Target, a bacterial HicB family protein: MLKYSYTLTRDTNGTFLVQFPDIPEAVTVGDTREDARINAREALEAALEIYFDQKRAIPLPSTTPRGSESIVLPALVTAKVLLANEMIAQGIRKAELARRMGLHMPQIDRLLDLRHSSKIETVEAALQQLGRQLDVQVV

Starting design, a 66-residue minibinder: SEKERRYLRKQLRKVAKIAGEEDFEELRKGDSALSRKLKALVEVAEEYFGISVEELAEMFREVRAE

In silico complex, binder last:
Amino acid sequence: MLKYSYTLTRDTNGTFLVQFPDIPEAVTVGDTREDARINAREALEAALEIYFDQKRAIPLPSTTPRGSESIVLPALVTAKVLLANEMIAQGIRKAELARRMGLHMPQIDRLLDLRHSSKIETVEAALQQLGRQLDVQVV
Amino acid sequence: SEKERRYLRKQLRKVAKIAGEEDFEELRKGDSALSRKLKALVEVAEEYFGISVEELAEMFREVRAE
Repeated sequence: MLKYSYTLTRDTNGTFLVQFPDIPEAVTVGDTREDARINAREALEAALEIYFDQKRAIPLPSTTPRGSESIVLPALVTAKVLLANEMIAQGIRKAELARRMGLHMPQIDRLLDLRHSSKIETVEAALQQLGRQLDVQVV
Repeated sequence: SEKERRYLRKQLRKVAKIAGEEDFEELRKGDSALSRKLKALVEVAEEYFGISVEELAEMFREVRAE
């Protein structure tokens, strides 16, 4: 489970600043607390897409300030983040993964697209090609 | 990249919508939540995206003119 904390800081004008301690690129504001929560989710998703484009290791949650709010990534998105990080850790490029899986590049591109509804089995198979196992917990 | 610029423009539009007549430099000097967001966006742009503060200021002017 990837659970990213964010802080809501109200200013004297009544607007809310959103910051993610573990994802510095995910910064936004909202006019109300509810707007800020909606914007926080959008900012987190957009920041994660940028990490995928830059092929940078995505920081995992490590900071949970008391009284902070949080966003739990959907399970499929979580699996894609972990796959991307593992590819970076092993120095495996998309073309090599495509070759190992017997897939074409557009299929790998979709697998690494947070917005695409990939099958979990495909993400699991990709991780297996990297010598990793996907472990799922209900908490 | 173009996704980085799109993200920054989207965030700057939110700043511009809330900001009154303050320009980019006036906002950078303040202490409001908007000012803190703008300062954080400058840091993100320079540190992580390699986009200068001058380019970010131009983006702010562009989105304000929309």

The target site spans a helical face (Asn39 to Gln54), strands (including Asp11, Thr15, Leu17 and Val27 to Val29) and loop residues such as Pro24, Glu25 and Asp31. All structures and effects on binding here come from computation, not experiment. The starting design, initially the best design so far, cannot be placed reliably on the target.

## Variant 1

Are Tyr7→Met in binder helix 1 and Tyr48→Phe in helix 3 predicted to be favourable or unfavourable for binding? Neither tyrosine has known contacts.

Result: Neither; the pair looks neutral in the prediction and is dropped. Both hydroxyl groups go, and placement stays uncertain.

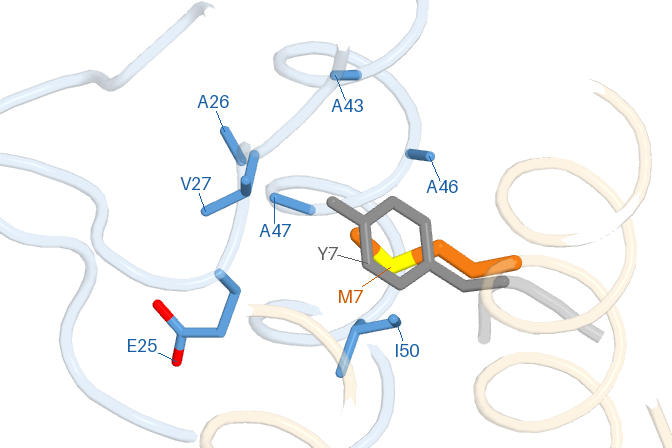
Binder Tyr7→Met (old side chain gray, new orange), with target residues in blue, including Glu25, Val27 and Ile50. Throughout, dashed lines are the polar contacts of just the one model drawn; the description keeps to bonds found in a majority of the models.

## Variant 2

Do Ile18→Val (helix 1) and Tyr48→Asp (helix 3) bring stronger predicted binding than the best design so far? Neither original residue has an established partner.

Result: No, predicted binding weakens, and both are discarded. Each removes nonpolar surface, but there is no reliable complex to explain the loss.

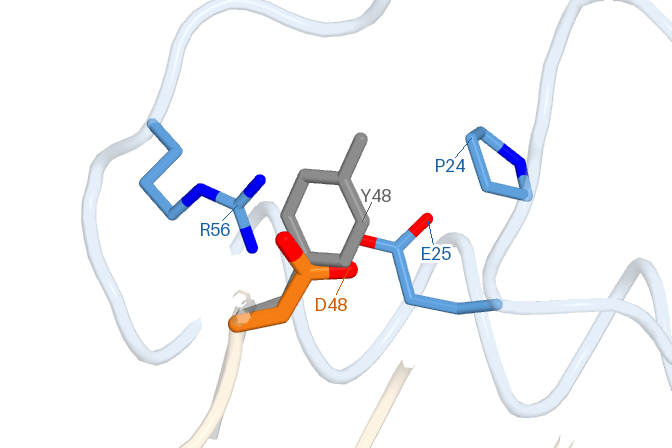
Binder Tyr48→Asp, with target Pro24, Glu25 and Arg56.

## Variant 3

Would Leu41→Pro and Phe49→His, both in helix 3, be expected to disrupt binding? What the old side chains touch is unknown.

Result: No, modelled binding looks undisturbed; neither is kept. Proline usually strains a helix, but an unplaced binder may have little to lose.

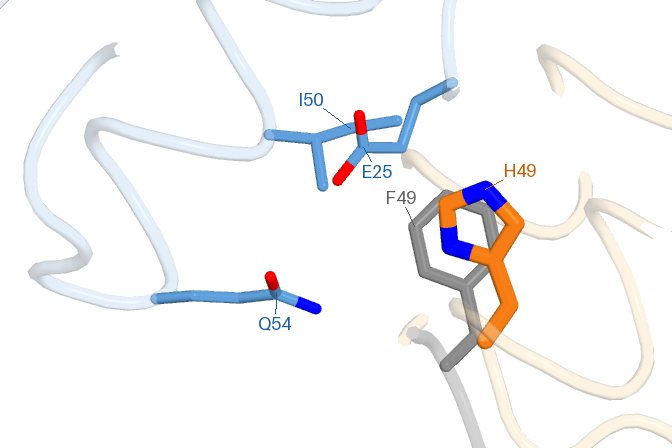
Binder Phe49→His, with target Glu25, Ile50 and Gln54.

## Variant 4

Do Lys14→Ala (helix 1) and Ala40→Asp (helix 3) weaken or strengthen predicted binding? Neither position has defined contacts.

Result: They weaken it in the model and are left behind. The binder becomes more negative and remains unplaced, so the cause is unclear.

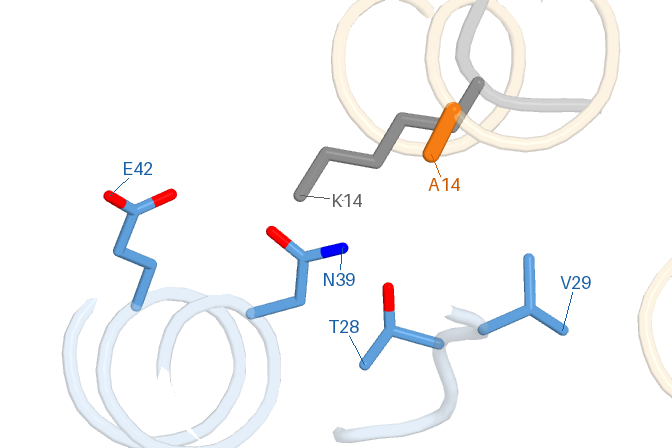
Binder Lys14→Ala, with target Thr28, Val29, Asn39 and Glu42.

## Variant 5

Is the variant with Glu2→Arg and Ile18→Leu predicted to bind better, worse or the same? Both lie in helix 1, without known partners.

Result: About the same, as computed. A charge reversal and a reshaped nonpolar side chain leave the pose unresolved, and the starting design stays.

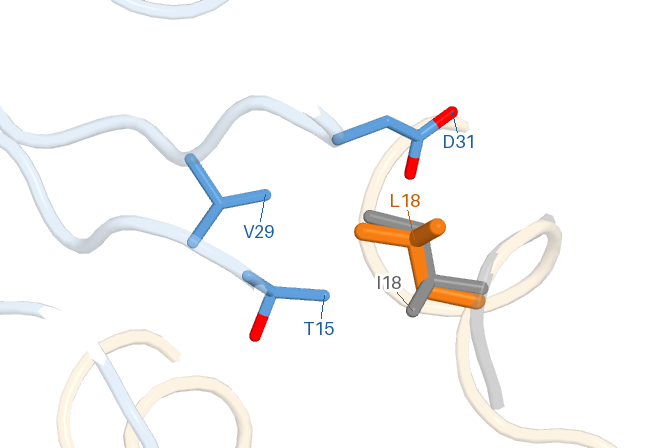
Binder Ile18→Leu, with target Thr15, Val29 and Asp31.

## Variant 6

State whether Lys14→His (helix 1) with Tyr48→Trp (helix 3) is predicted to be favourable or unfavourable. No contacts can be assigned to the old residues.

Result: Neither; the predicted effect is about neutral. The new rings yield no dependable binding position and are not retained.

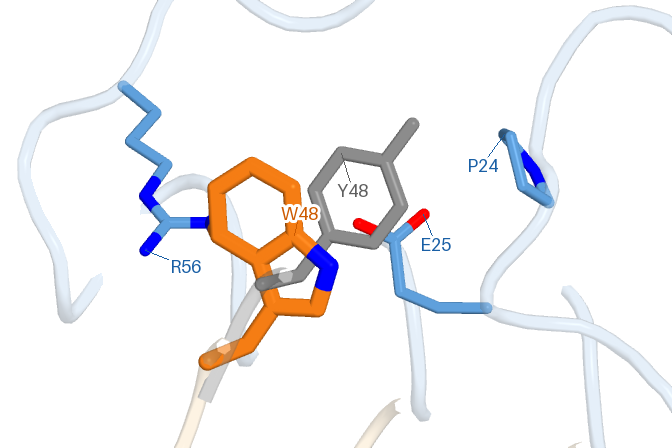
Binder Tyr48→Trp, with target Pro24, Glu25 and Arg56.

## Variant 7

Do Tyr7→Ala (helix 1) and Phe49→Arg (helix 3) give stronger modelled binding? Neither aromatic residue has an identified partner.

Result: No, modelled binding weakens, and the pair is dropped. Losing the rings may cost packing surface, though no trustworthy pose confirms this.

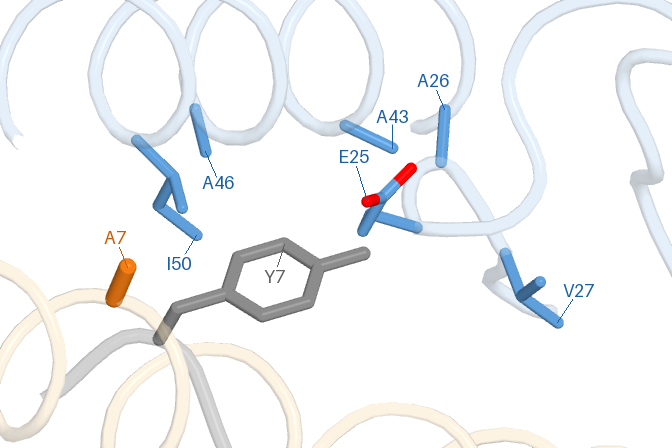
Binder Tyr7→Ala, with target Val27, Ala43, Ala46 and Ile50.

## Variant 8

Would Lys3→Asn (helix 1) and Tyr48→His (helix 3) disrupt predicted binding? The old residues' contacts are undetermined.

Result: No, predicted binding looks undisturbed. These shorter polar side chains leave the binder unplaced and are not carried forward.

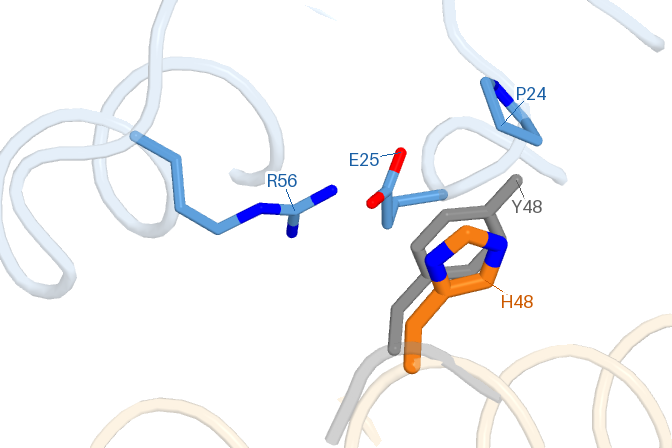
Binder Tyr48→His, with target Pro24, Glu25 and Arg56.

## Variant 9

Do Leu41→Met and Tyr48→Phe, in helix 3, weaken or strengthen computed binding? Neither old residue has a settled place against the target.

Result: Neither; computed binding is roughly steady. These conservative changes leave the pose uncertain and are set aside.

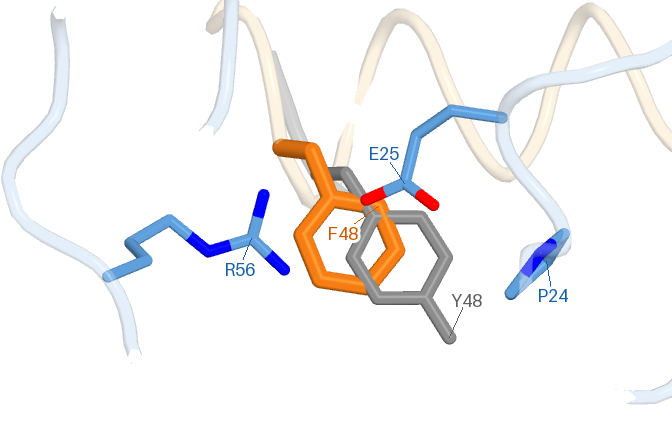
Binder Tyr48→Phe, with target Pro24, Glu25 and Arg56.

## Variant 10

Is the variant with Val44→Ile (helix 3) and Phe60→Tyr (helix 4) expected to bind better, worse or the same? Neither position has known contacts.

Result: About the same, by prediction. An added methyl and hydroxyl produce no clear pose, so the starting design remains.

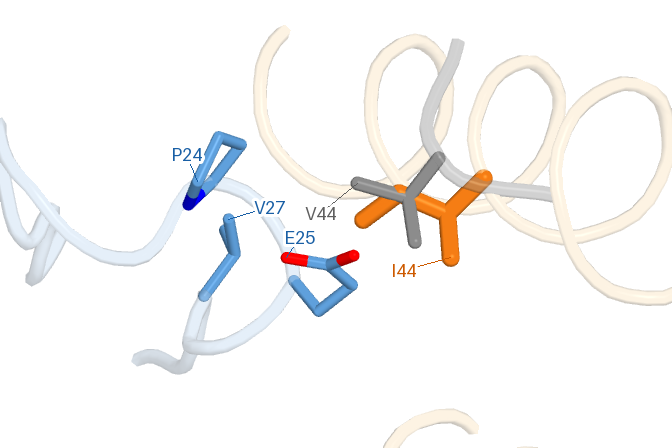
Binder Val44→Ile, with target Pro24, Glu25 and Val27.

## Variant 11

State whether Lys3→Leu with Gln11→Arg is predicted to be favourable or unfavourable. Both are in helix 1, without established contacts.

Result: Favourable, with a large predicted gain, making this the best design so far. The binder now has a defined pose. Its Leu3 rests against target Ile50 and Asp53, while its Arg11 lies against target Thr28 and Ala43 and forms a salt bridge with Glu42. Nonpolar packing and charge pairing could both help anchor helix 1, but their shares cannot be separated.

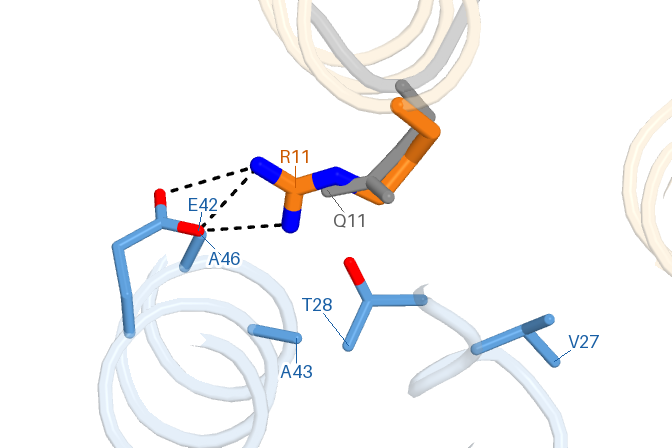
Binder Gln11→Arg, with target Thr28, Glu42 and Ala43.

## Variant 12

Do Glu4→Leu and Lys14→Arg, in helix 1, bring stronger predicted binding than the best design so far? Binder Glu4 touches target Ile50 and hydrogen-bonds to Gln54; binder Lys14 touches and hydrogen-bonds to target Asn39.

Result: No, predicted binding weakens sharply, and both are rejected. The reliable pose disappears. Leucine's side chain cannot hydrogen-bond to target Gln54, and arginine's broader tip may fit poorly where lysine sat; either could be responsible.

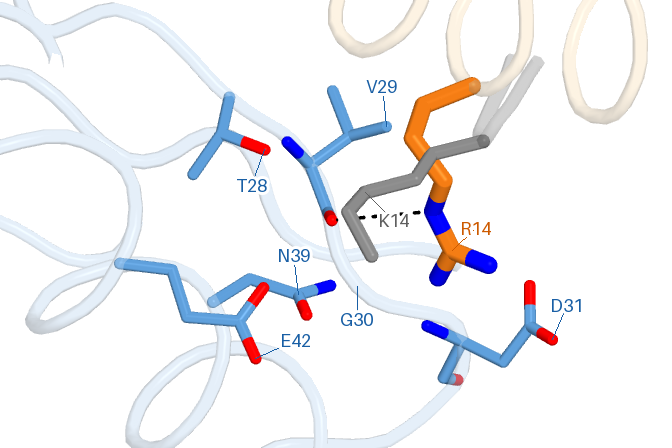
Binder Lys14→Arg, with target Val29, Asp31, Asn39 and Glu42.

## Variant 13

Would Leu3→Pro (helix 1) and Leu41→Arg (helix 3) be expected to disrupt binding? Binder Leu3 meets target Ile50 and Asp53, and binder Leu41 sits against target Val27.

Result: Yes, predicted binding is severely disrupted, and neither is kept. The binder can no longer be placed. Proline probably cannot match leucine's reach toward target Ile50, while arginine would bring charge to nonpolar Val27.

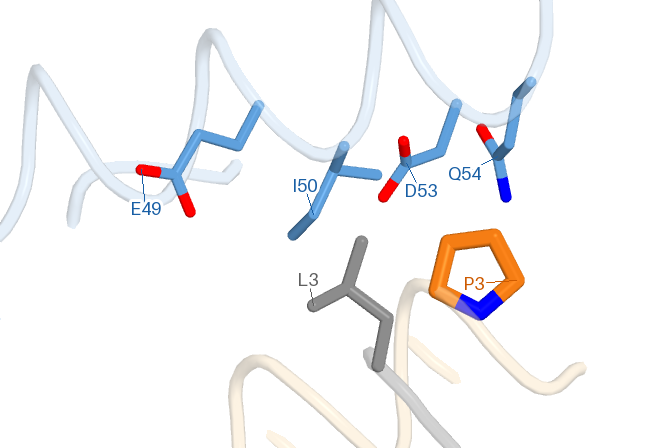
Binder Leu3→Pro, with target Glu49, Ile50, Asp53 and Gln54.

## Variant 14

Do Tyr7→Glu and Val15→Ile, in helix 1, weaken or strengthen predicted binding? Binder Tyr7 lies against target Ala46 and Ile50 and hydrogen-bonds to the backbone of Glu25 and Val27. Binder Val15 touches target Val29.

Result: They weaken it greatly in the model and are discarded. No dependable pose survives. Glutamate likely cannot replace a ring that covers nonpolar surface while reaching the target backbone, though crowding by isoleucine may contribute.

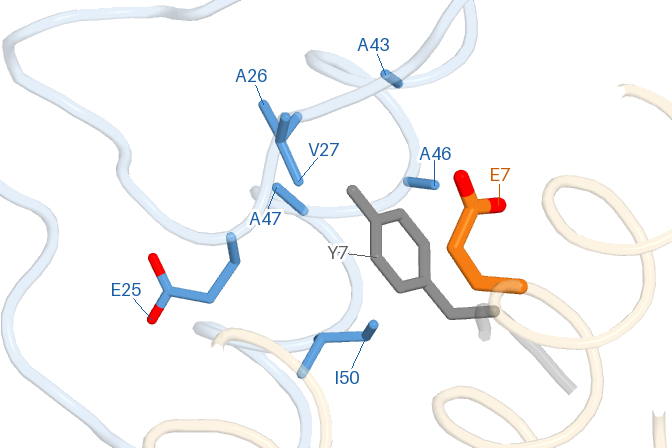
Binder Tyr7→Glu, with target Glu25, Val27, Ala46 and Ile50.

## Variant 15

Is the variant with Ile18→Leu (helix 1) and Lys37→Ala (helix 3) predicted to bind better, worse or the same? Binder Ile18 touches target Thr15, Val29 and Asp31. Binder Lys37 forms a salt bridge with target Asp11, hydrogen-bonds to Thr15, and lies against Thr15, Phe16, Leu17 and Val29.

Result: Better, as predicted binding goes, and it becomes the best design so far. Binder Leu18 retains only target Asp31, and binder Ala37 just grazes target Leu17, Val27 and Val29. However, binder Ala33 gains a backbone hydrogen bond to target Asp11 and packing against Thr15 and Leu17. Binder Tyr7 loses its bond to target Val27, and binder Arg11 and Val15 lose target Thr28 and Val29, respectively. Removing the long lysine may let helix 3 settle closer to the strands, though neither change is isolated.

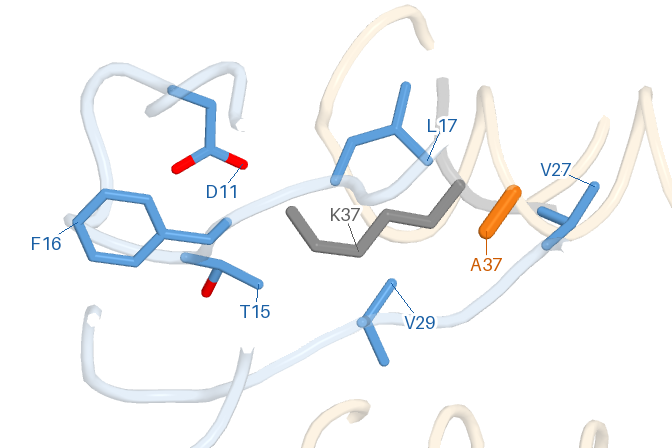
Binder Lys37→Ala, with target Asp11, Thr15, Leu17 and Val29.

## Variant 16

State whether Lys14→Leu (helix 1) with Val44→Met (helix 3) is predicted to be favourable or unfavourable. Binder Lys14 touches and hydrogen-bonds to target Asn39; binder Val44 rests on target Glu25.

Result: Unfavourable in the prediction; both are dropped. Binder Leu14 only brushes target Thr28, Val29 and Asn39, while binder Met44 reaches target Val27 as well as Glu25. Binder Leu3 gains target Glu49, but binder Tyr48 loses target Pro24. Leucine may suit polar Asn39 poorly, or methionine may nudge helix 3 off the loop.

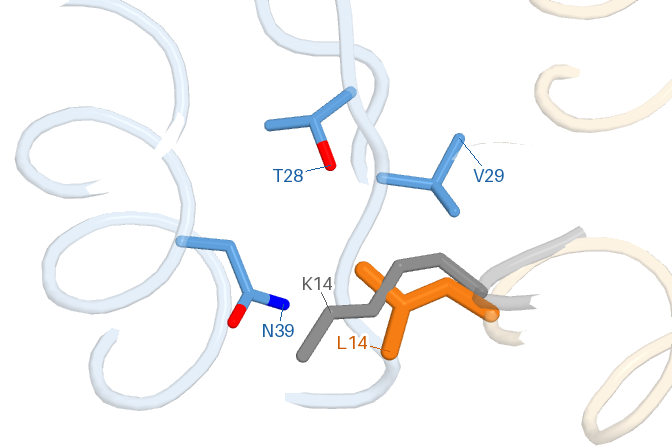
Binder Lys14→Leu, with target Thr28, Val29 and Asn39.

## Variant 17

Do Leu34→Phe and Tyr48→Arg, in helix 3, bring stronger computed binding? Binder Leu34 touches target Thr15 and Val29; binder Tyr48 lies against target Pro24, Glu25 and Arg56.

Result: No, computed binding weakens, and neither is retained. Binder Phe34 keeps the same partners. Binder Arg48 touches target Glu25, forms a salt bridge with it and hydrogen-bonds to Tyr51, but leaves Pro24 and brings positive charge near Arg56. Repulsion and lost ring packing may outweigh the new bonds, though phenylalanine could share the blame.

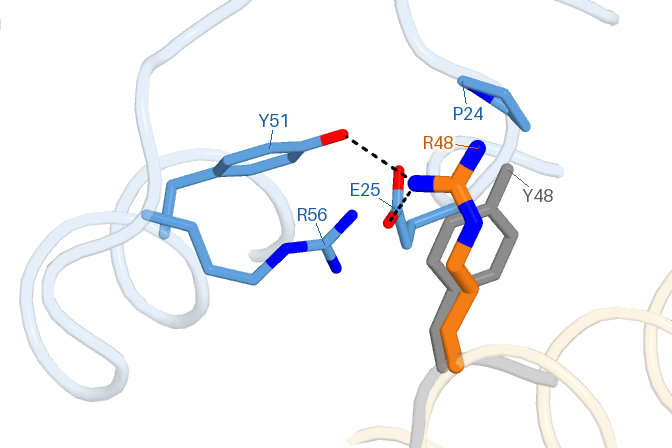
Binder Tyr48→Arg, with target Pro24, Glu25, Tyr51 and Arg56.

## Variant 18

Would Arg11→Gln (helix 1) and Ala33→Val (helix 3) disrupt predicted binding? Binder Arg11 forms a salt bridge with target Glu42 and touches Ala43. Binder Ala33 touches target Asp11, Thr15 and Leu17, with a backbone hydrogen bond to Asp11.

Result: No, they enhance predicted binding, and both are kept. Binder Gln11 touches and hydrogen-bonds to target Thr28. Binder Val33 keeps alanine's contacts and adds target Arg10 and Phe16, plausibly filling the strand surface better. Binder Tyr7 regains its bond to target Val27 and meets Ala43, and binder Val15 returns to target Val29. Binder Lys14 loses its hydrogen bond to target Asn39, and binder Arg36 leaves target Leu17. Credit cannot be divided, but the Glu42 salt bridge appears dispensable here.

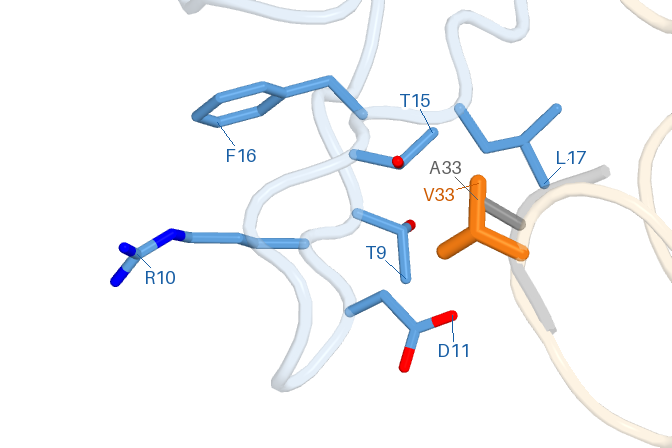
Binder Ala33→Val, with target Arg10, Asp11, Thr15, Phe16 and Leu17.

## What the target wants

The best design overall is variant 18: SELERRYLRKQLRKVAKLAGEEDFEELRKGDSVLSRALKALVEVAEEYFGISVEELAEMFREVRAE

It carries Lys3→Leu, Ile18→Leu, Ala33→Val and Lys37→Ala, with position 11 back to glutamine. Its modelled interface is confident, and its predicted binding is far better than the start's.

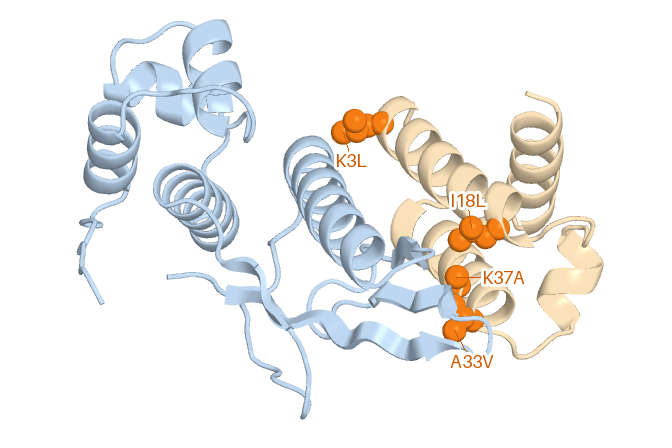
The final complex, target pale blue and binder pale orange, with side chains that differ from the start as orange spheres.

All changes came in pairs, so preferences at single positions are inferences. On binder helix 1, the predictions favor nonpolar Leu3 against target Ile50, Glu4 bonding to target Gln54, and Tyr7 covering target Ala43, Ala46 and Ile50 while bonding to the Glu25 and Val27 backbone. Further along, polar Gln11 suits target Thr28, long Lys14 lies against target Asn39, and aliphatic Val15 and Leu18 meet target Val29 and Asp31.

On binder helix 3, they favor compact Val33 and small Ala37 facing the strands, Leu34 on target Thr15 and Val29, and Ala40 and Leu41 on target Val27. Binder Val44 and the rings of Tyr48 and Phe49 gather around target Glu25, with Tyr48 also reaching target Pro24 and Phe49 reaching target Ile50.

The predictions argue against proline at binder position 3, losing the hydrogen bond at 4, alanine or glutamate at 7, replacing Lys14 with alanine, arginine or leucine, and charge at 40, 41, 48 or 49. Overall, they favor close packing and hydrogen bonds involving the backbone over added salt bridges.